Side-chain swaps in a nanobody designed against a Boseongicola protein

The target is the transferrin-binding protein-like solute binding protein from unclassified Boseongicola, possibly a single domain of it.

Target sequence: MVGVDASAPAFGFRSVRGDAGLTIRDFAHPRLDVAFTNIEDVDAGWQLDDMRWDNVPMVRGGFRYGTDGNSVEGKFFGPDHEEAGGIFERDQVIGAFSAKRR

Starting nanobody (VHH), numbered sequentially along the chain: DVQLVESGGGLVQPGGSLRLSCAYSGSDAYFPRVDWYRQAPGKERELVAGILVRLFGRADSTNYADSVKGRFTISRDSAKNTVYLQMNSLKPEDTAVYYCNALVIVGGELYNYWGQGTQVTVSS

Predicted starting complex, target first:
């Protein structure tokens, strides 16, 4: 994942980067876990907390889940829908991700 | 290709107004943040105003340097892919080259693009 952290609202923002992972639970009742981990400020190297959306319902080759200020949306790609890409917002961080499911 | 084009600079008397424009474009590009910076002669480039493009139907967020707060307004026209800086009550100390800067996400990568700059001169 990559994003912009606007937590310094007086002036400036930070670019952040981290790992993105998607895990499908229970193929009979498919639910998705979305995890962004090892998130760091690109310039300062500060670590941010992990970002997770657990037990996300999937619809028509994609997903959309969350509330104001804490949302994720994505689409699946590839022959077996093993790849995904999308957008997210968590608190003051806004960005995009790409990942392969496990 | 990502492009940023500034316009609207010029010479103006103290107390006057100018409106700067930053037109941005790029195929398959997401622009989460667009800012105005300025650089006066002999000084470091400084952030003047910024706009954060919120997702999921939320209103944009704006920030300003203390030195311009209440005089400058940043806004966006998403239909025209353009960010504006309305500068009112201009002072000689606002004289600088003004630059548009954008954070851009393309192909899952984050990039930072600068425009070429537009000169603003405030002088009697």
């Amino acid at each position: 994942m990559v994003g912009v952290d606007a937590s310094a609202p007086a002036f400036g923002f930070r670019s952040v980067r981290g790992d993105a992972g998607l895990t499908i639970r229970d193929f009979a009742h498919p639910r998705l876990d979305v995890a962004f981990t090892n998130i760091e400020d690109v310039d300062a190297g500060w670590q941010l907390d992990d970002m997770r959306w657990d037990n996300v319902p999937m619809v028509r080759g994609g997903f959309r889940y969350g509330t104001d200020g804490n949302s994720v949306e994505g689409k699946f790609f590839g022959p077996d829908h093993e790849e995904a890409g999308g957008i997210f917002e968590r608190d003051q961080v806004i960005g995009a991700f790409s990942a392969k499911r496990r | 290709d990502v492009q940023l084009v500034e316009s609207g600079g010029g010479l103006v008397q103290p107390g006057g107004s100018l409106r700067l424009s930053c037109a941005y474009s790029g195929s398959d590009a997401y622009f989460p943040r667009v800012d105005w910076y300025r650089q006066a002669p002999g000084k470091e480039r400084e952030l003047v105003a910024g706009i954060l493009v919120r997702l999921f139907g939320r209103a944009d967020s704006t920030n300003y340097a203390d030195s311009v707060k209440g005089r400058f307004t940043i806004s966006r026209d998403s239909a025209k892919n353009t960010v504006y800086l309305q500068m009112n009550s201009l002072k000689p100390e606002d004289t600088a080259v003004y630059y548009c800067n954008a954070l851009v996400i393309v192909g899952g990568e984050l990039y930072n693009y600068w425009g070429q700059g537009t000169q603003v001169t405030v002088s009697s």

Every structure and outcome here reflects a computed view of the interface, and none is a laboratory measurement.

Design 1. The binder receives F56M and R58G in CDR2 and I105V in CDR3. The starting sequence, which is the first incumbent, cannot be placed reliably on the target, so the old residues have no assignable contacts. With these swaps, predicted engagement is about the same. The placement remains uncertain, which says little about what these positions need, and the swaps are dropped.

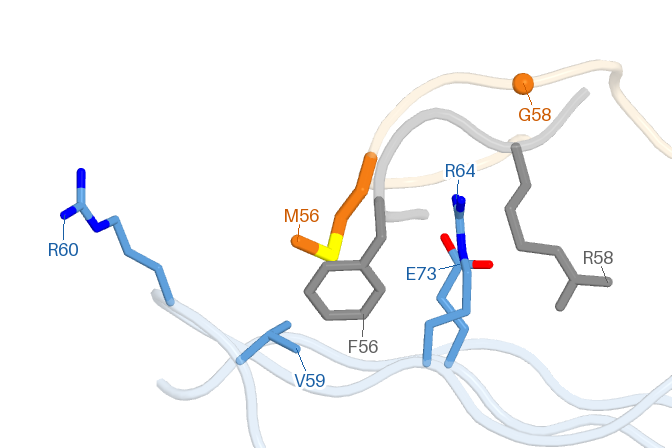
F56M and R58G near target Val59, Arg60, Arg64 and Glu73, with the old binder laid onto the new pose (old side chains gray, new ones orange, target residues blue). The close-ups each come from a single predicted structure, whose polar contacts are dashed; the text counts only contacts that most of the models share.

Design 2. D35S in CDR1 accompanies R54N and F56L in CDR2, again replacing binder residues with no established partners. This sequence is predicted to bind more loosely than the incumbent and is set aside. It also lacks a dependable pose, so neither the contacts nor any single swap can account for the decline.

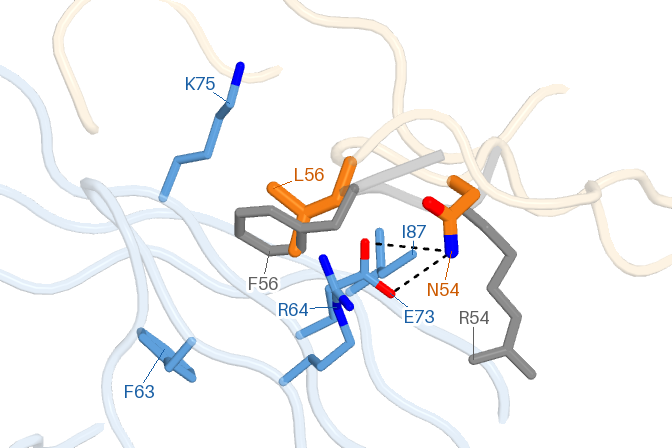
F56L and R54N near target Phe63, Arg64, Glu73, Lys75 and Ile87, with the old binder laid onto the new pose.

Design 3. R54Y is made alone, at a CDR2 arginine with no defined contacts. Adding it should make binding tighter, according to the prediction, and this design becomes the incumbent. The complex now has a credible pose, in which the binder's Tyr54 rests against target Glu89 and Ile94 and hydrogen-bonds to Gln92. Tyrosine probably suits this mixed patch because its ring covers nonpolar atoms while its hydroxyl can meet a polar partner.

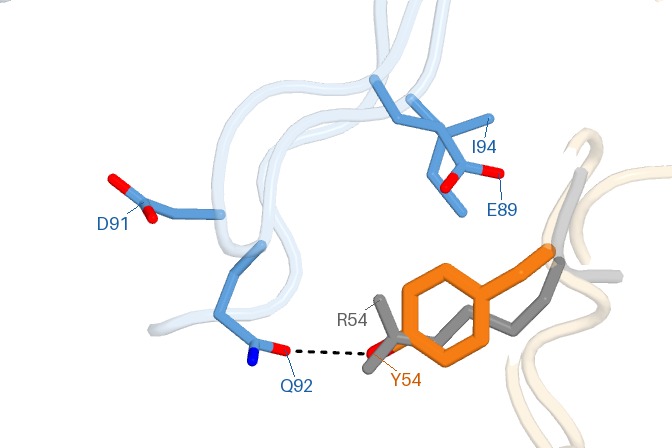
R54Y with target Glu89, Asp91, Gln92 and Ile94.

Design 4. L103Y replaces a CDR3 leucine that lies against target Val4. If the binder takes on this swap, its engagement will likely be preserved, and the incumbent stands. Tyr103 contacts target Val2 instead, and the pose shifts: the binder's framework Leu47 leaves target Phe11, and its Glu109 approaches the like-charged target Glu83. The larger ring seems to be accommodated by repositioning the binder, without net benefit.

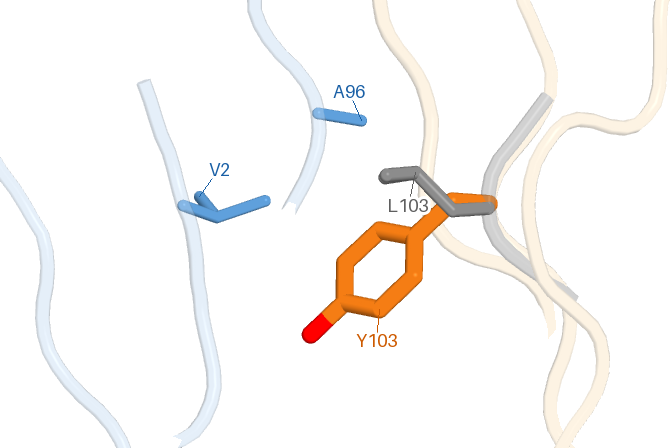
L103Y with target Val2 and Ala96, the old binder laid onto the new pose.

Design 5. E109I removes a charge from CDR3, where the glutamate only grazes target Val2. The resulting sequence is predicted to bind with about unchanged tightness and is not kept. Ile109 makes similarly marginal contact with target Ser98. The pose shifts, moving binder Leu47 from target Phe11 to Phe13 and bringing binder Phe56 against target Lys75. Position 109 appears too peripheral for a hydrophobic side chain to bury much surface.

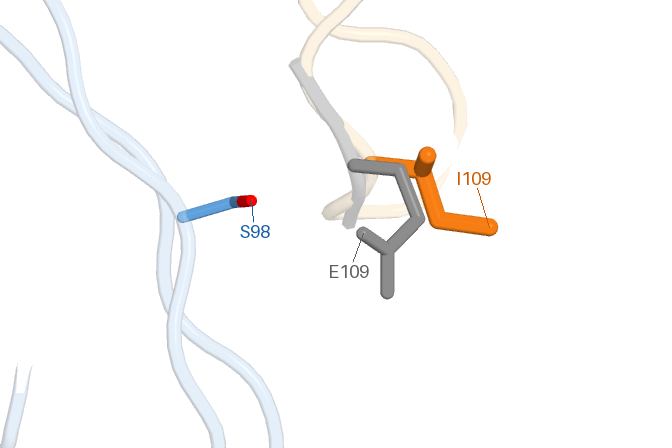
E109I with target Ser98, the old binder laid onto the new pose.

Design 6. V53P alters a CDR2 valine in faint contact with target Ile94. The swap is expected to weaken binding and is rejected. The model no longer settles on a pose. So slight a contact hardly explains this; proline, which restricts the backbone and lacks an amide hydrogen, may instead distort the loop that presents the binder's Tyr54, Leu55 and Phe56.

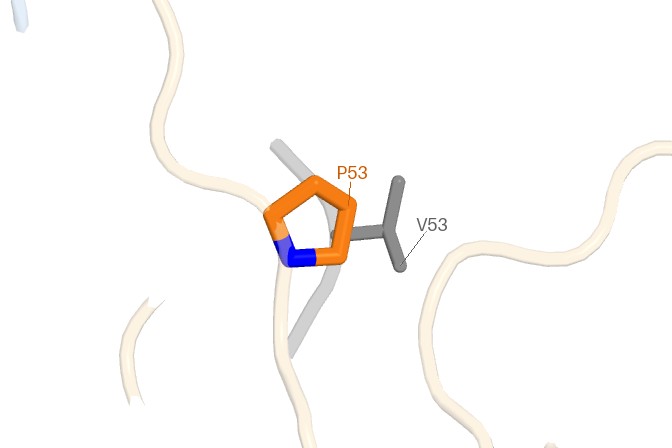
V53P, with the variant laid onto the earlier design's pose and no target residue close enough to be drawn.

Design 7. L55R replaces a CDR2 leucine that sits on target Ile87 and Ile94 and forms a backbone hydrogen bond to Glu89. With arginine here, engagement will likely be impaired, so Leu55 stays. The variant has no trustworthy placement. A charged group is probably a poor match for the isoleucine surface, even with an acidic residue nearby.

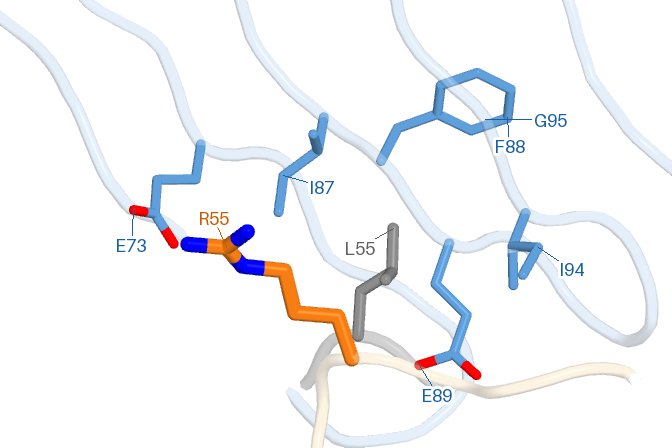
L55R with target Glu73, Ile87, Phe88, Glu89, Ile94 and Gly95.

Design 8. A29S, R58T and L103F alter all three binder CDRs. Ala29 has no consistent partner, Arg58 lies along target Asp68 and hydrogen-bonds to the backbone of Asp91, and Leu103 touches target Val4. The combined sequence is predicted to bind more loosely and is discarded. Its pose is unresolved. Removing arginine from an acidic neighborhood is a plausible cause, but the three swaps cannot be separated here.

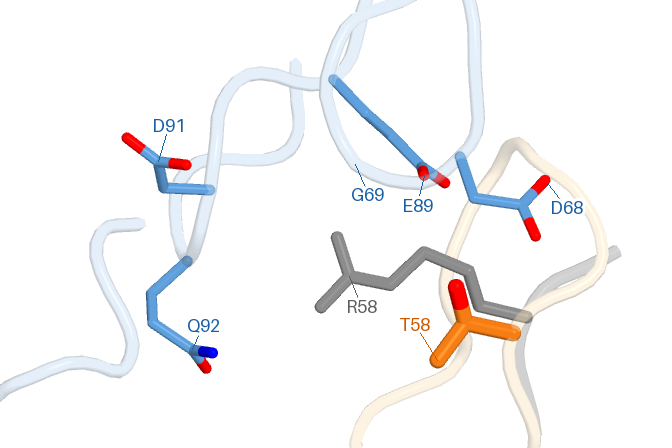
R58T with target Asp68, Gly69, Glu89, Asp91 and Gln92, the variant laid onto the earlier design's pose.

Design 9. R58Y changes only the binder arginine that reaches target Asp68 and the Asp91 backbone. In the model this swap makes binding weaker, and the incumbent is retained. No reliable pose survives. Tyrosine offers bulk and a hydrogen-bond donor but no charge, which suggests that these acidic target loops favor a flexible, positive side chain. The result with threonine in design 8 is consistent with that reading.

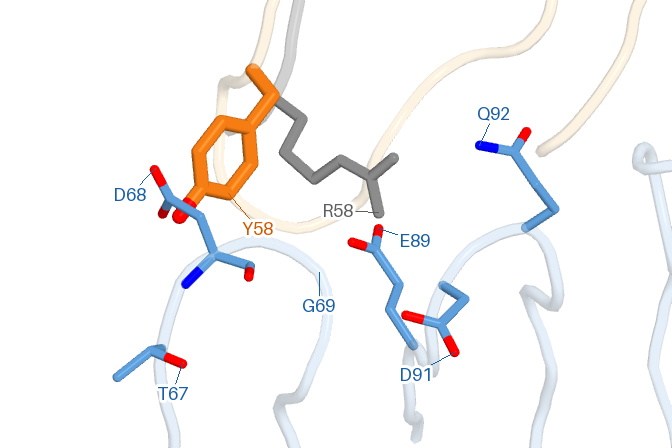
R58Y with target Thr67, Asp68, Gly69, Glu89, Asp91 and Gln92, the variant laid onto the earlier design's pose.

Design 10. F56H acts on a CDR2 phenylalanine that spreads across target Arg64, Ser71, Val72, Glu73, Ile87, Phe88 and Glu89, with a backbone hydrogen bond to Glu89. If the binder takes on histidine, its engagement is expected to suffer, and the swap is not adopted. The binder's position becomes uncertain. A smaller, more polar ring may cover these strands poorly: although several of the target residues are charged, their side-chain stems offer nonpolar surface.

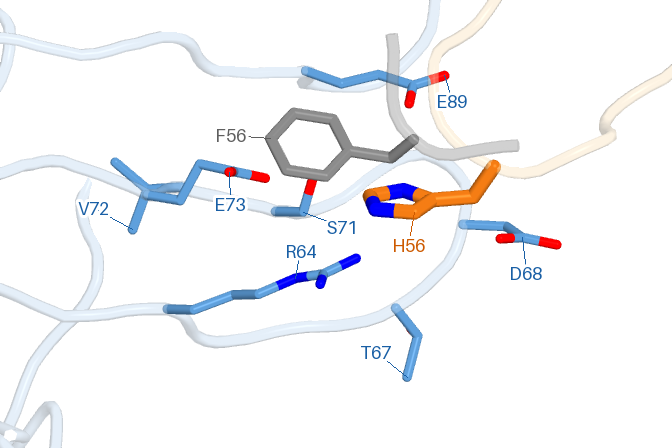
F56H with target Arg64, Thr67, Asp68, Ser71, Val72, Glu73 and Glu89.

Design 11. F56T puts a short, branched side chain in place of the same binder ring, which spans the target strands around Ser71 and Ile87. This sequence is predicted to bind more loosely than the incumbent and is dropped. It cannot be docked with confidence. Threonine presumably lacks the reach and flat face needed to cover the patch.

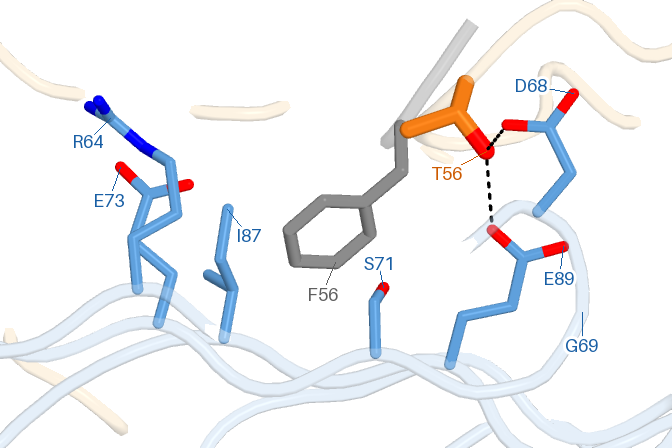
F56T with target Arg64, Asp68, Gly69, Ser71, Glu73, Ile87 and Glu89.

Design 12. G108V adds a side chain in CDR3, where glycine only brushes target Val2. The computed effect is tighter binding, and this design, which also carries Tyr54, becomes the incumbent. Val108 settles against target Phe97 and Ser98, and the binder's Leu110 gains contact with target Ser15. Valine probably fills space that glycine leaves empty beside this strand, and it may also stiffen the loop.

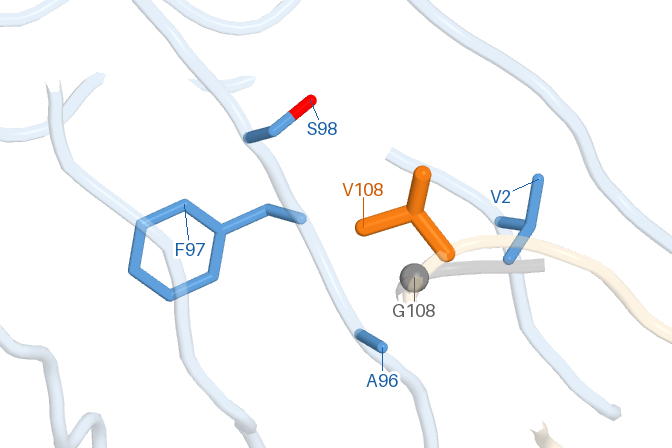
G108V with target Val2, Ala96, Phe97 and Ser98.

Design 13. R33A truncates a CDR1 arginine that lies over target Gly12 and Phe13 and hydrogen-bonds to the Gly12 backbone. With this swap, engagement will likely be maintained, and the incumbent keeps Arg33. Ala33 still touches target Phe13. Binder Leu52 and Asn63 gain contacts with target Phe13 and Pro9, respectively, while binder Leu55 loses target Ile94 and binder Phe56 loses target Arg64. These changes may offset one another, and the arginine's hydrogen bond appears dispensable in this setting.

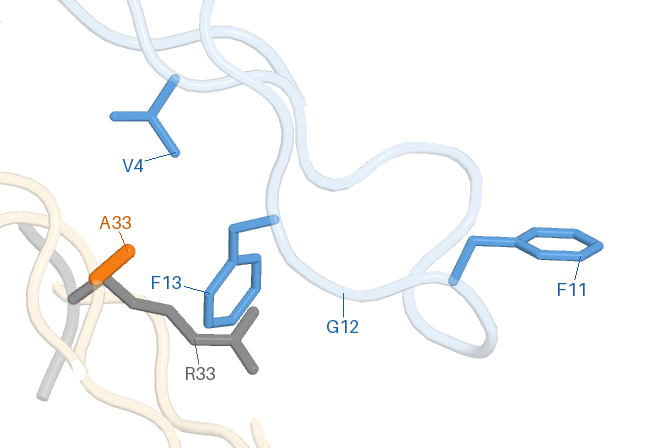
R33A with target Val4, Phe11, Gly12 and Phe13.

Design 14. F56N introduces a small amide where the binder's phenylalanine covers target Arg64, Ser71 to Glu73 and Ile87 to Glu89. The sequence containing it is predicted to bind far more loosely and is rejected. No convincing pose remains. Together with histidine and threonine, this result suggests that the site needs a large nonpolar side chain and that hydrogen-bonding capacity is no substitute.

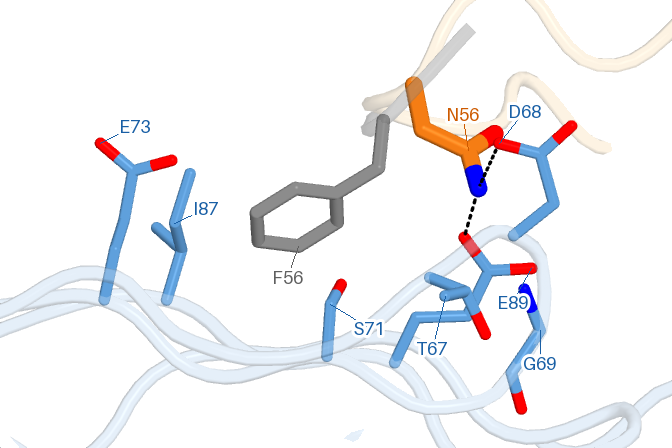
F56N with target Thr67, Asp68, Gly69, Ser71, Glu73, Ile87 and Glu89.

Design 15. L52V in CDR2 is combined with L103V and V108I in CDR3. In the incumbent, Leu52 touches target Ala6 and Ile94, Leu103 touches Val4 and Phe13, and Val108 touches Phe97 and Ser98. Together the swaps are expected to tighten binding, and all three pass into the new incumbent. Val52 retains only Ala6, Val103 and Ile108 keep the same partners, and binder Arg33 no longer rests on target Phe13. The contacts do not explain the gain. A subtler improvement in nonpolar fit is possible, but no single swap can be credited.

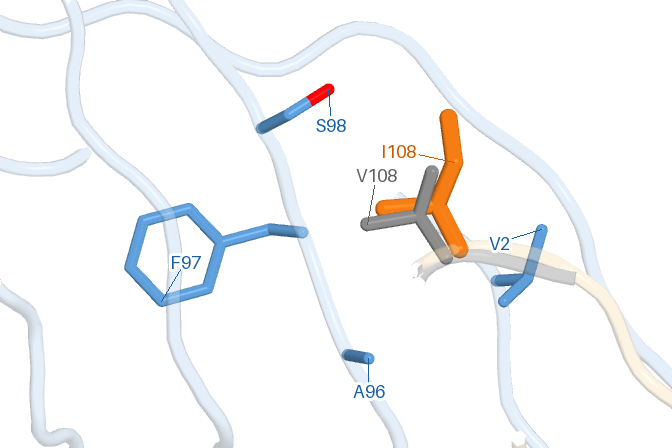
V108I with target Val2, Ala96, Phe97 and Ser98.

Design 16. V103A shortens the CDR3 residue facing target Val4 and Phe13. If the binder takes on alanine, its engagement will likely be enhanced, and this design becomes the incumbent. Ala103 keeps both partners. Binder Arg33 now lies against target Gly12 and Phe13, and binder Tyr54 against target Gln92, although binder Leu110 loses target Gly3. A small side chain may let the neighboring loops seat more closely. This would also fit design 4, where tyrosine is tolerated only with a shifted pose.

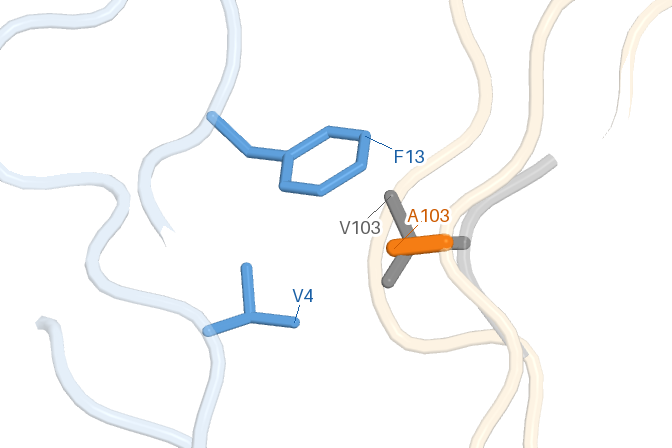
V103A with target Val4 and Phe13.

Design 17. R33N replaces the CDR1 arginine, which in this incumbent covers target Gly12 and Phe13 and hydrogen-bonds to the Pro9 backbone. The sequence is predicted to bind more loosely and is not retained. Asn33 keeps only Phe13. Binder Tyr30 moves from target Ile87 to Ile94 and binder Leu110 regains target Gly3, but in CDR2, Phe56 loses its backbone hydrogen bond to target Glu89 and Arg58 leaves target Asp68. Since alanine was tolerated earlier, shortening alone is an incomplete explanation. The polar amide may sit poorly beside Phe13, or arginine may matter more in this background.

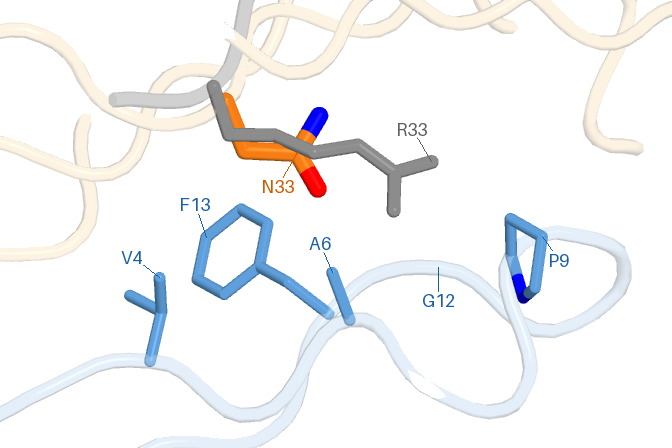
R33N with target Val4, Ala6, Pro9, Gly12 and Phe13.

The best overall is design 16, which differs from the start by L52V, R54Y, L103A and G108I. It is predicted to bind far better than the starting nanobody, although its modelled interface is only moderately confident.

Final sequence: DVQLVESGGGLVQPGGSLRLSCAYSGSDAYFPRVDWYRQAPGKERELVAGIVVYLFGRADSTNYADSVKGRFTISRDSAKNTVYLQMNSLKPEDTAVYYCNAAVIVGIELYNYWGQGTQVTVSS

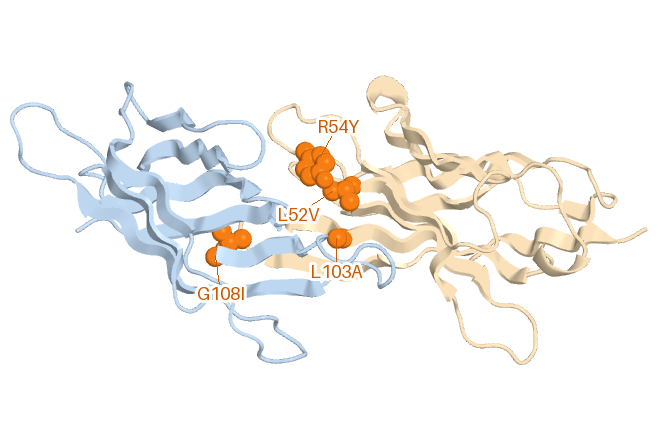
The final complex, with the target pale blue, the binder pale orange and the side chains that differ from the start as orange spheres.

The predictions favor a binder whose CDR2 carries the interface along the target strand from Ile87 to Glu89. They favor tyrosine at 54 to pair packing on target Ile94 with a hydrogen bond to Gln92, and leucine at 55 to cover target Ile87 and Ile94. Position 56 suits a large nonpolar ring, with both 55 and 56 making backbone hydrogen bonds to target Glu89. Position 58 suits arginine, which in the final model forms a salt bridge with target Glu89 and reaches Asp68, Gly69 and the Asp91 backbone.

In CDR3, the predictions favor a small side chain at 103 against target Val4 and Phe13, and a branched hydrophobic one at 108 against target Phe97 and Ser98. Binder Arg33 supports the interface at the target's Pro9 to Phe13 loop, though alanine was tolerated in one background. Neither tyrosine at 103 nor isoleucine at 109 brings a predicted gain. The models argue against proline at 53, arginine at 55, smaller polar residues at 56, loss of the positive charge at 58 and asparagine at 33.